The target is an acetyl-CoA carboxylase from an unclassified Nocardioides, and the sequence used may cover only one domain of the enzyme. The binder is a nanobody, numbered sequentially along its chain. All structures and binding effects described here are computed, and none is measured.

Target sequence: MSKQQEVRAELAGNVYKILVSVGDEVNKGDQLIVLESMKMEIPVIAPKAGTVTAVNTSADSVIAEGDVLVVMEVPTD

Starting nanobody: QVQLQESGGGLVQPGGSLRLSCAASGRSLSEYNASWFRQAPGKEREFVAVALARGGRTFYADSVQGRFTVSRDDAKNTVYLQMNSLKPEDTAVYYCAIKPPGLRGPEYDYWGQGTQVTVSS

Predicted structure:
């Protein structure tokens, strides 16, 4: 079985790079997106292994804390 | 080199259906994830659907979920997008694109030239 896992921004900033597209398989710890905040690059990390099902943002977008950036399909349990 | 050629676009009324085809030459599609993207005038290109090379898995943008079906026929080296219940907001140039399944990232290796879909009364 599988379920959706939302990956959210932990702080406000801009999207610097998107490193995945829908259909990509990722492992726990893989970088999905790099944010820029206060001129620092801050990676957004996959919390579990799974498949990317949505990328809800784009490069150069302004994002707020809590925004959903990536949705993944992950195994249950 | 791989060349991708989309076809099947056209003018259709709201609620209608179209089937897009993307024929590949140069390499077998069996080793690639195949996706459809679309771009409306003045907007950024957006993801529509993907058919993975393995396992028969498909994923869709929320805006088309339940209305569009992506499929592949590797023997014909072709990817299809069945579009049902079309809406004016589906109006766009539709592109097919492919990349190897192990290659992460937003960039696709090969792109077609696009086919226009217009949904209007």
């Amino acid at each position: 079985m599988s379920k959706q896992q939302e990956v959210r921004a932990e702080l406000a900033g801009n999207v610097y790079k998107i490193l995945v597209s829908v259909g990509d398989e990722v492992n726990k710890g893989d970088q999905l997106i790099v944010l820029e905040s206060m001129k620092m690059e801050i990676p957004v990390i996959a919390p579990k292994a799974g498949t990317v099902t949505a990328v809800n943002t784009s490069a150069d977008s302004v994002i707020a804390e809590g925004d959903v950036l990536v949705v993944m399909e992950v195994p249950t349990d | 080199q791989v060349q991708l050629q989309e076809s099947g676009g056209g003018l259709v009324q709201p609620g209608g259906s179209l089937r897009l085809s993307c024929a590949a030459s140069g390499r077998s599609l069996s080793e690639y994830n195949a996706s459809w993207f679309r771009q409306a005038p003045g907007k950024e290109r957006e993801f529509v659907a993907v058919a993975l090379a393995r396992g028969g898995r498909t994923f869709y943008a929320d805006s088309v979920q339940g209305r569009f079906t992506v499929s592949r026929d590797d023997a014909k080296n072709t990817v299809y997008l069945q579009m049902n219940s079309l809406k004016p907001e589906d109006t766009a140039v539709y592109y097919c694109a492919i990349k190897p399944p192990g290659l992460r990232g937003p960039e696709y290796d090969y792109w077609g030239q696009g086919t226009q879909v217009t949904v209007s009364s």

The site is a patch of strands and loops centred on target residues Leu19 to Val26, with Asp30, Thr51, Thr53 and Glu73 nearby. The starting nanobody, the first baseline, meets it mainly through CDR2 and CDR3.

## Variant 1: F59P/R104K/G105L

Binder Phe59 in CDR2 rests against target Val22, Thr51 and Thr53. In CDR3, Arg104 lies along Asp24 and Val26 and forms a salt bridge with Asp30, while the Gly105 backbone hydrogen-bonds to Ser21 and Asp24. Predicted affinity decreases sharply, and no reliable binding geometry emerges. Proline may distort CDR2 and leucine may crowd CDR3, but the effects cannot be separated.

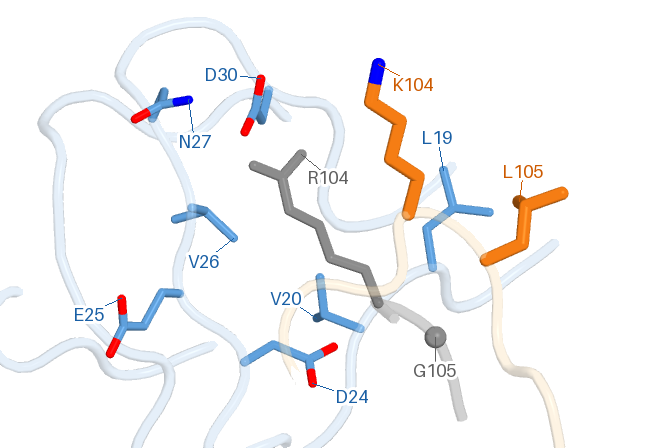
R104K/G105L overlaid on the baseline pose near target Asp24, Val26 and Asp30, with old side chains gray, new ones orange and target residues blue. Only one of the repeated predictions is pictured each time, with dashes for its possible hydrogen bonds; some don't hold up in repeat predictions, and the text doesn't count them.

## Variant 2: R104Y

Here binder Arg104, the partner of target Asp30, changes alone. The substitution is predicted to destabilize the complex. Tyrosine touches Val20, Asp24, Val26 and Asp30, but the salt bridge is gone, as is a hydrogen bond from binder Arg57 to Thr51. The ring apparently does not repay these losses.

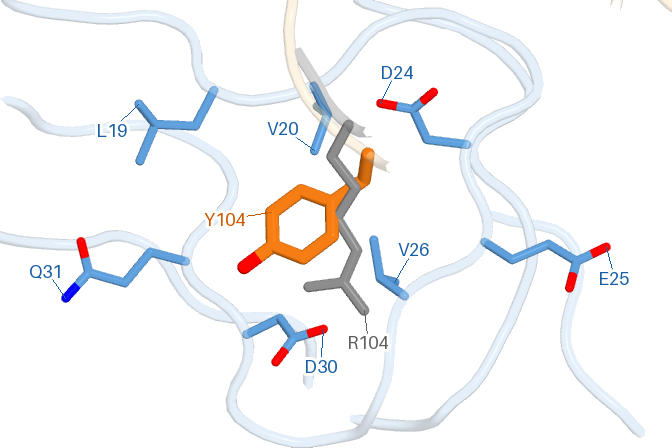
R104Y with target Val20, Asp24, Val26 and Asp30.

## Variant 3: L52I

Binder Leu52 in CDR2 sits against target Gly23. With isoleucine, predicted affinity decreases, and the nanobody's placement becomes uncertain. Glycine leaves the target backbone exposed, so the fit may depend on exact shape, which branching closer to the binder backbone would alter.

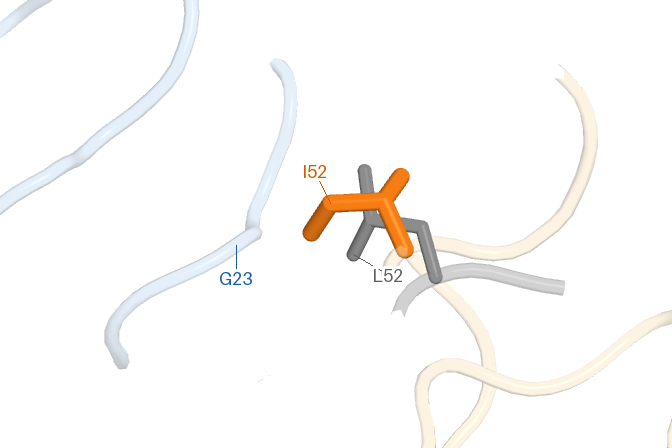
L52I beside target Gly23.

## Variant 4: F59N

Asparagine replaces the binder ring that covers target Val22, Thr51 and Thr53. The change is predicted to destabilize the complex strongly, leaving no dependable model of the interface. A small polar amide is probably a poor cover for the methyl groups of valine and threonine.

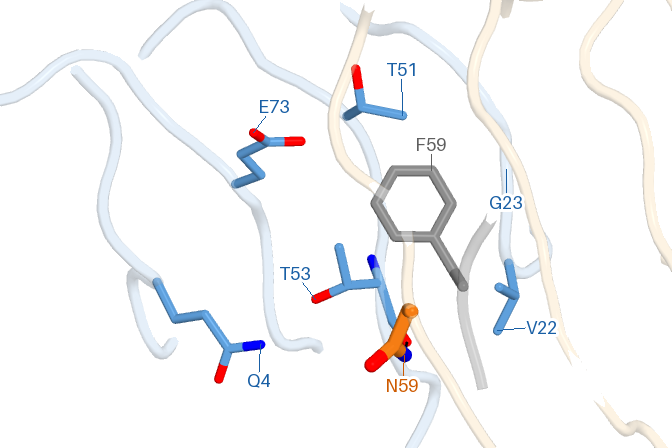
F59N with target Val22, Thr51 and Thr53.

## Variant 5: F59I/G102K/R104I

Binder Phe59 contacts target Val22, Thr51 and Thr53, Arg104 contacts Asp24, Val26 and Asp30, and Gly102 in CDR3 has no consistent partner. Predicted affinity increases, and this variant becomes the baseline. Ile59 keeps Val22 and Thr53, Ile104 keeps Asp24 and Val26, and Lys102 makes no lasting contact. The Asp30 salt bridge is therefore dispensable in this combination. Compact hydrophobic side chains may fit better, and lysine may suit the acidic surroundings, but no single substitution can be credited.

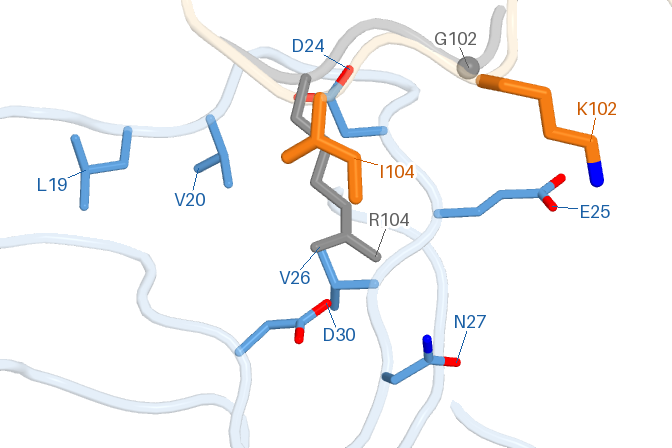
R104I/G102K near target Asp24, Glu25, Val26 and Asp30.

## Variant 6: N33Y

Binder Asn33 in CDR1 only grazes target Gly23. Tyrosine brings a large decrease in predicted affinity, with no trustworthy arrangement of the two proteins. There may be too little room for a ring so near the target backbone.

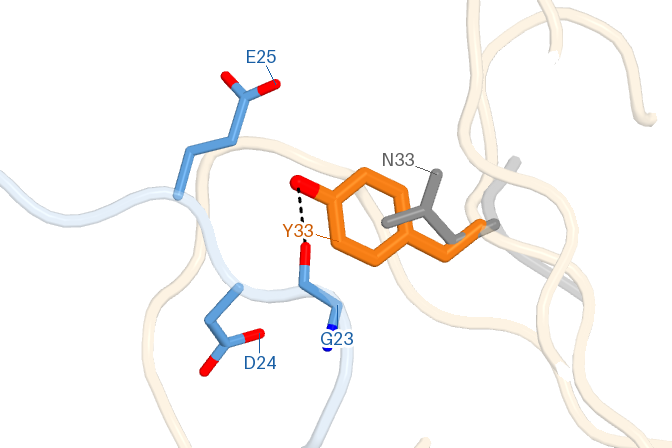
N33Y near target Gly23, Asp24 and Glu25.

## Variant 7: L52F/R57Y/I104L

Binder Leu52 meets target Gly23, Arg57 in CDR2 leans on Thr51 and pairs with Glu73, and Ile104 touches Asp24 and Val26. Together the substitutions are predicted to destabilize the complex severely, and the binding mode is unresolved. Added bulk over Gly23 and loss of the charge facing Glu73 are both plausible causes.

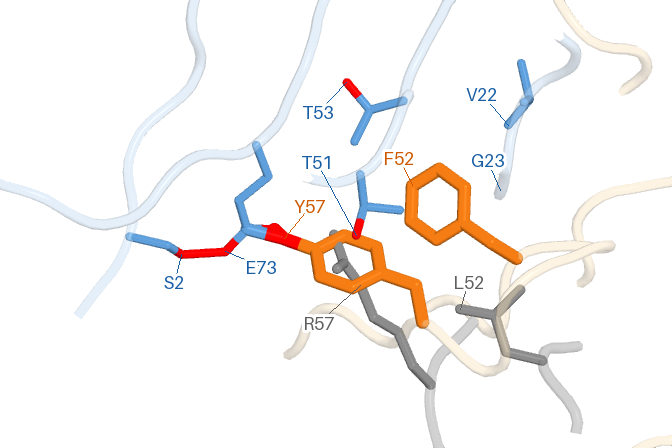
R57Y/L52F with target Gly23, Thr51 and Glu73.

## Variant 8: P106Y

Binder Pro106 in CDR3 nestles against target Ile18 and Leu19. Predicted affinity decreases with tyrosine, which finds no steady partner. Binder Lys99 and Gly105 lose their hydrogen bonds to Ser21, and Ile104 leaves Asp24, although Asn33 gains a bond to the Gly23 backbone and Val50 meets Val22. These scattered changes suggest that proline helps hold the loop's shape.

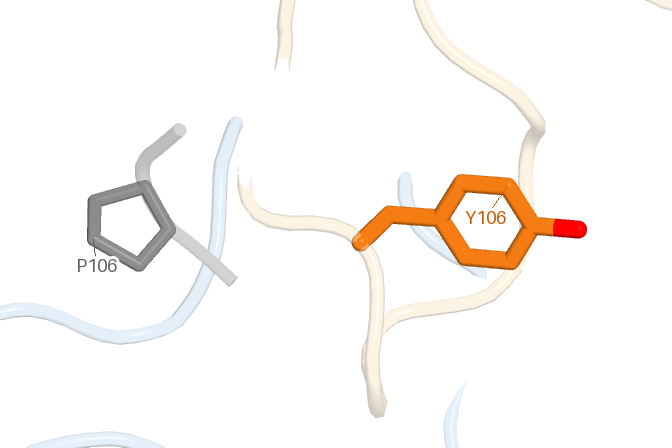
P106Y with the baseline binder overlaid on the new pose, and no target residue close enough to be drawn.

## Variant 9: G105A

The backbone of binder Gly105 hydrogen-bonds to target Ser21 and Asp24. Adding a methyl group is predicted to destabilize the complex. Ala105 loses those bonds and merely brushes Leu19. The loop probably needs glycine's small size or backbone freedom to approach this closely.

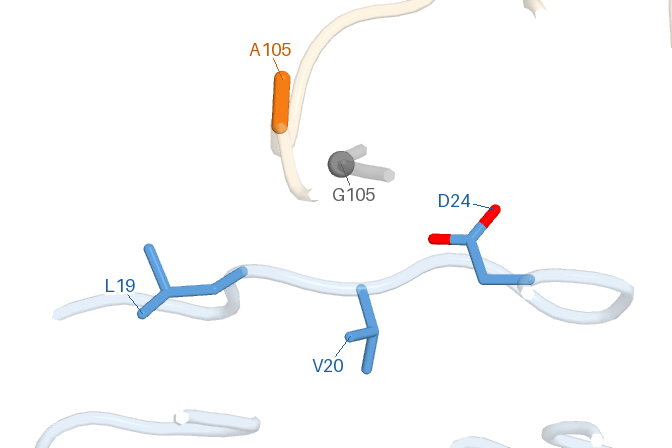
G105A with target Leu19, Val20 and Asp24.

## Variant 10: D109F

Binder Asp109, late in CDR3, has no regular contact with the target. Phenylalanine is predicted to stabilize the complex and joins the baseline. Its ring rests on target Ser21, and the interface shifts. Binder Asn33 hydrogen-bonds to the Gly23 backbone, Arg54 forms a salt bridge with Glu25, and Pro101 bonds to Glu25 backbone to backbone. Meanwhile Leu52 leaves Gly23, and Lys99 and Gly105 release Ser21. The gain may come from the new packing, from removing a negative charge near an acidic site, or from both.

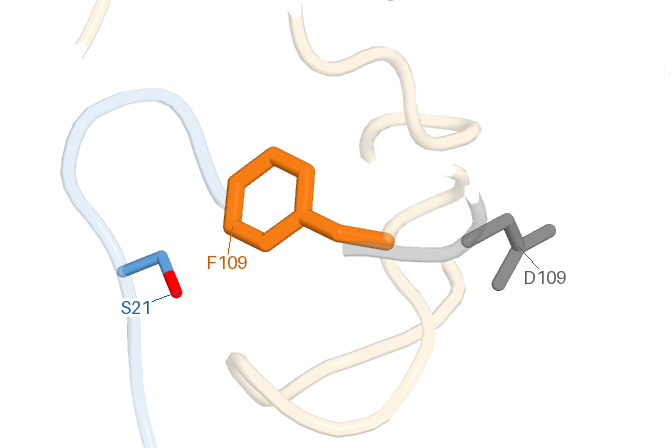
D109F beside target Ser21.

## Variant 11: N33E/I59L/L103F

Binder Asn33 bonds to the backbone of target Gly23, Ile59 covers Val22 and Thr53, and Leu103 in CDR3 skims Asp24. Predicted affinity decreases steeply. Glu33 puts a negative charge close to Asp24, Leu59 retains only Val22, and Phe103 remains marginal. Binder Arg54 and Pro101 also let go of Glu25. Repulsion is a likely contributor, though it is not isolated here.

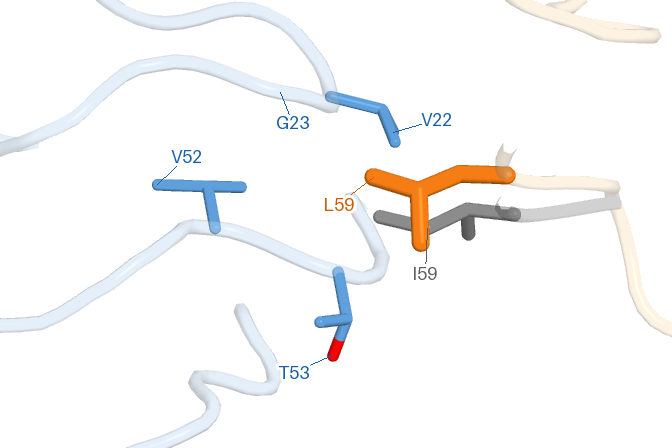
I59L with target Val22 and Thr53.

## Variant 12: P101G/K102R/G105R

Binder Pro101 and Lys102 now both lie against target Glu25, Pro101 also bonding to its backbone, while Gly105 hydrogen-bonds to Asp24. This combination is predicted to destabilize the complex. Gly101 keeps the backbone bond without the packing, and Arg102 and Arg105 only just reach Glu25 and Leu19, respectively. Binder Ile104 trades Val26 for Asp30, while Val50 and Leu52 regain Val22 and Gly23. Extra arginine evidently does not make up for what may be a poorer loop shape.

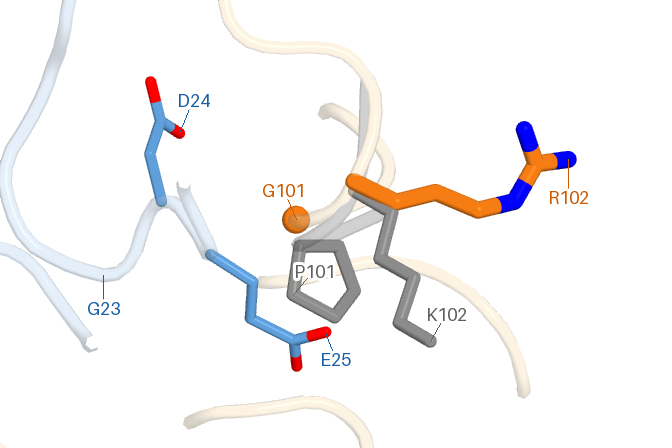
P101G/K102R near target Gly23, Asp24 and Glu25.

## Variant 13: F109M

Methionine replaces binder Phe109, which leans on target Ser21. Predicted affinity increases, making this the new baseline. Met109 itself hardly reaches Ser21. Elsewhere, framework Glu44 gains a hydrogen bond to target Ser58, and Val50 and Leu52 settle onto Val22 and Gly23, while Ile104 loses Val26 and Gly105 loses its bond to Asp24. The benefit seems indirect, perhaps because a flexible side chain lets the nanobody seat differently.

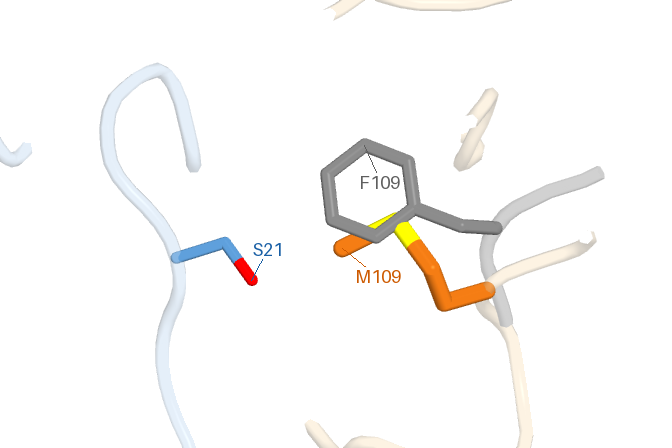
F109M beside target Ser21.

## Variant 14: N33T/R57I/M109Q

Binder Asn33 bonds to target Gly23, Arg57 pairs with Glu73, and Met109 is in light contact with Ser21. The result is a large decrease in predicted affinity. None of the new residues holds a contact, and binder Glu44 and Pro101 lose Ser58 and Glu25. Lys99 and Gly105 recover their earlier hydrogen bonds around Ser21 and Asp24, which apparently cannot offset so many losses. Which substitution costs most is unknown.

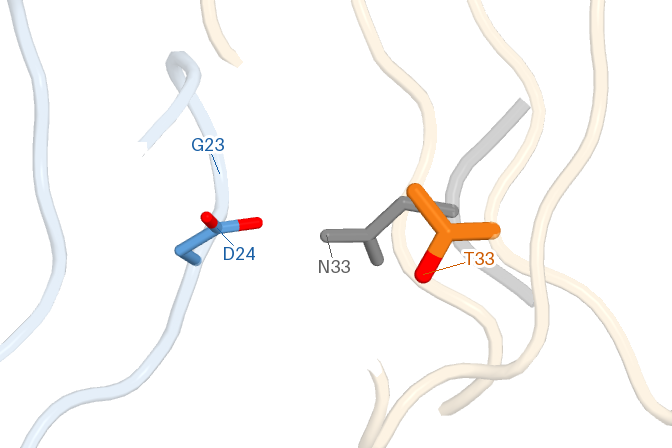
N33T near target Gly23 and Asp24.

## Variant 15: R54H

Binder Arg54 in CDR2 forms a salt bridge with target Glu25. Predicted affinity is essentially unchanged with histidine, and the baseline keeps arginine. His54 makes only glancing contact with Glu25, so the bridge probably contributes little, as is common for pairs exposed to water.

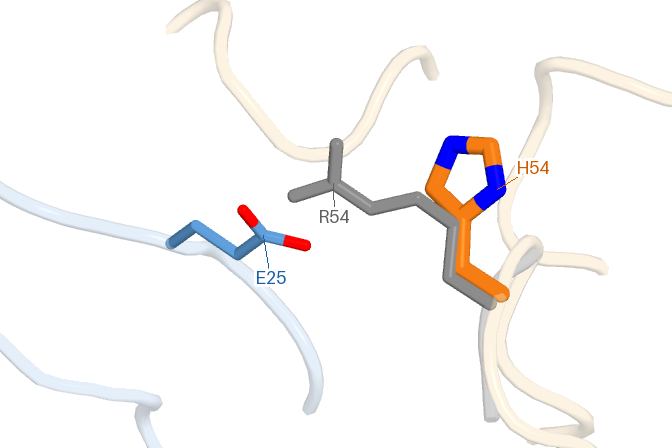
R54H beside target Glu25.

## Variant 16: L52E

Glutamate replaces the binder leucine lying over target Gly23. It is predicted to destabilize the complex greatly, and no credible docking remains. A carboxylate would be costly to bury here, especially next to an acidic stretch of the target.

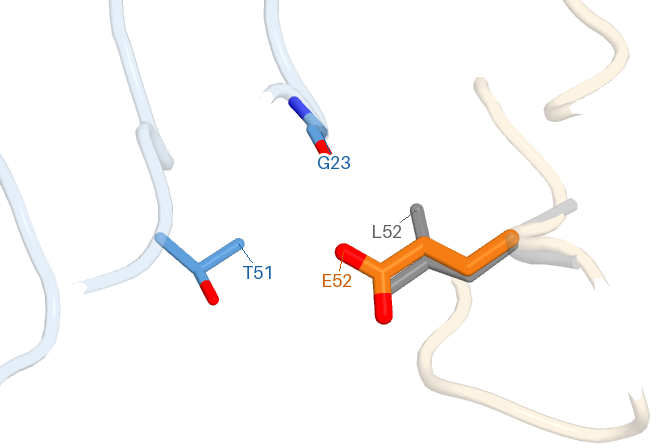
L52E overlaid on the baseline pose near target Gly23 and Thr51.

## Variant 17: N33S/R57Q/I59N

Binder Asn33 bonds to target Gly23, Arg57 pairs with Glu73, and Ile59 covers Val22 and Thr53. Predicted affinity decreases drastically, and the interface cannot be modelled with confidence. Asparagine at position 59 was already unfavorable alone, and a shorter residue 33 and an uncharged residue 57 may add to the loss.

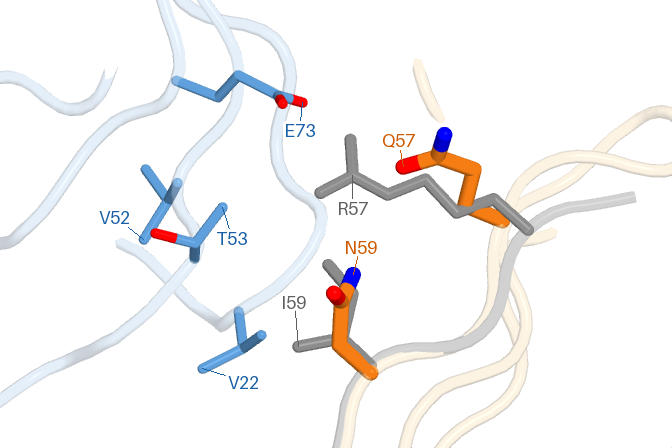
I59N/R57Q overlaid on the baseline pose with target Val22, Thr53 and Glu73.

## Variant 18: R57K

This time binder Arg57, paired with target Glu73, changes alone. Predicted affinity stays about level, and arginine is retained. Lys57 forms the same salt bridge, suggesting that a positive charge on a long side chain is sufficient.

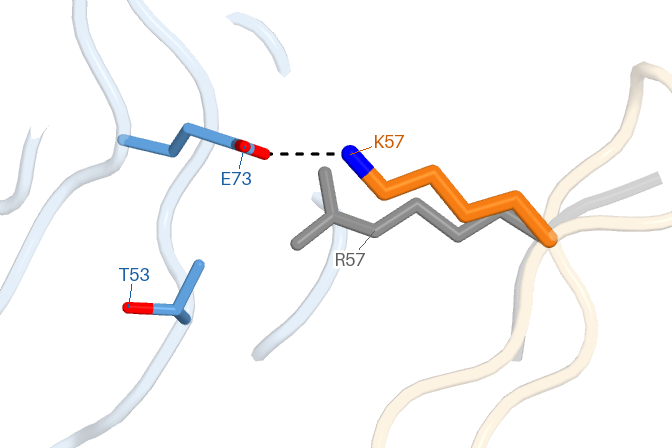
R57K with target Thr53 and Glu73.

## Variant 19: P106V

Binder Pro106 rests against target Leu19. Valine is predicted to destabilize the complex, and it sits only loosely by Ile18 and Leu19. As with tyrosine, hydrophobic surface does not seem to replace proline's fit and backbone restraint.

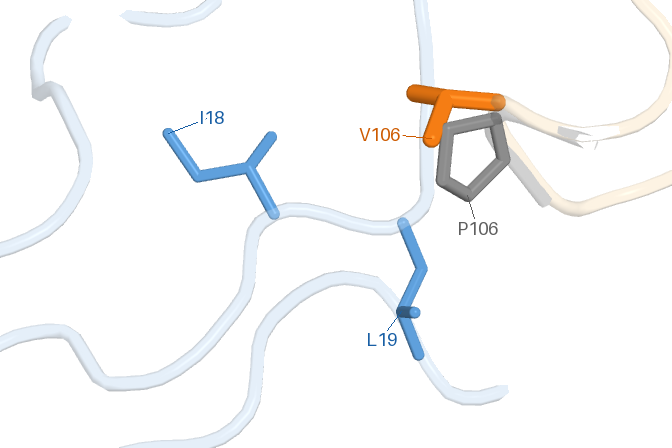
P106V with target Ile18 and Leu19.

## The final design

The best design is variant 13, which carries F59I/G102K/R104I/D109M relative to the start. Its predicted affinity is much higher, and its interface is modelled with confidence.

Final sequence: QVQLQESGGGLVQPGGSLRLSCAASGRSLSEYNASWFRQAPGKEREFVAVALARGGRTIYADSVQGRFTVSRDDAKNTVYLQMNSLKPEDTAVYYCAIKPPKLIGPEYMYWGQGTQVTVSS

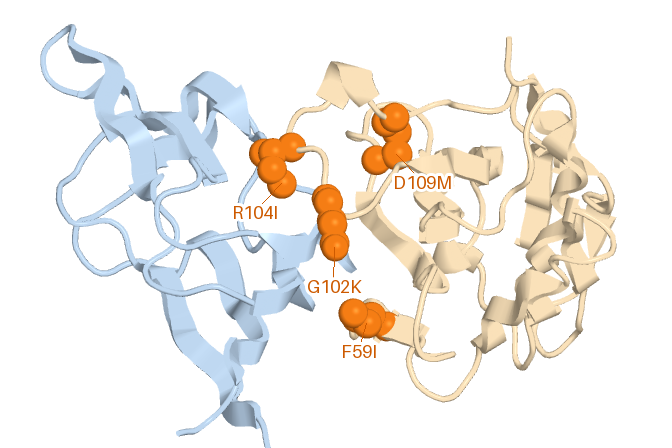
The final complex, with the target pale blue, the binder pale orange and side chains that differ from the start as orange spheres.

## What this target wants

The predictions favor a close, nonpolar cover over target Val22 and Gly23, supplied by binder Phe47, Val50, Leu52 and Ile59. Leucine is preferred to its tested alternatives at position 52, while position 59 accepts isoleucine or phenylalanine. Asn33 adds a hydrogen bond to the Gly23 backbone, and every variant replacing it has lower predicted affinity.

In CDR3, the models favor keeping Gly105 and Pro106, which meet target Leu19 through backbone bonding and packing. Ile104 covers Leu19, Val20 and Asp24, and Pro101 and Lys102 lie against Glu25. At position 109, methionine is favored over phenylalanine, and both over aspartate.

Positive charge appears useful where it has a partner, with arginine or lysine at binder position 57 facing target Glu73 and Lys99 facing Asp24. The Arg54 bridge to Glu25 seems optional. The predictions argue against acidic or bulky residues near Gly23 and Asp24, a small polar residue over Val22 and Thr53, and any of the tested replacements for Gly105 or Pro106.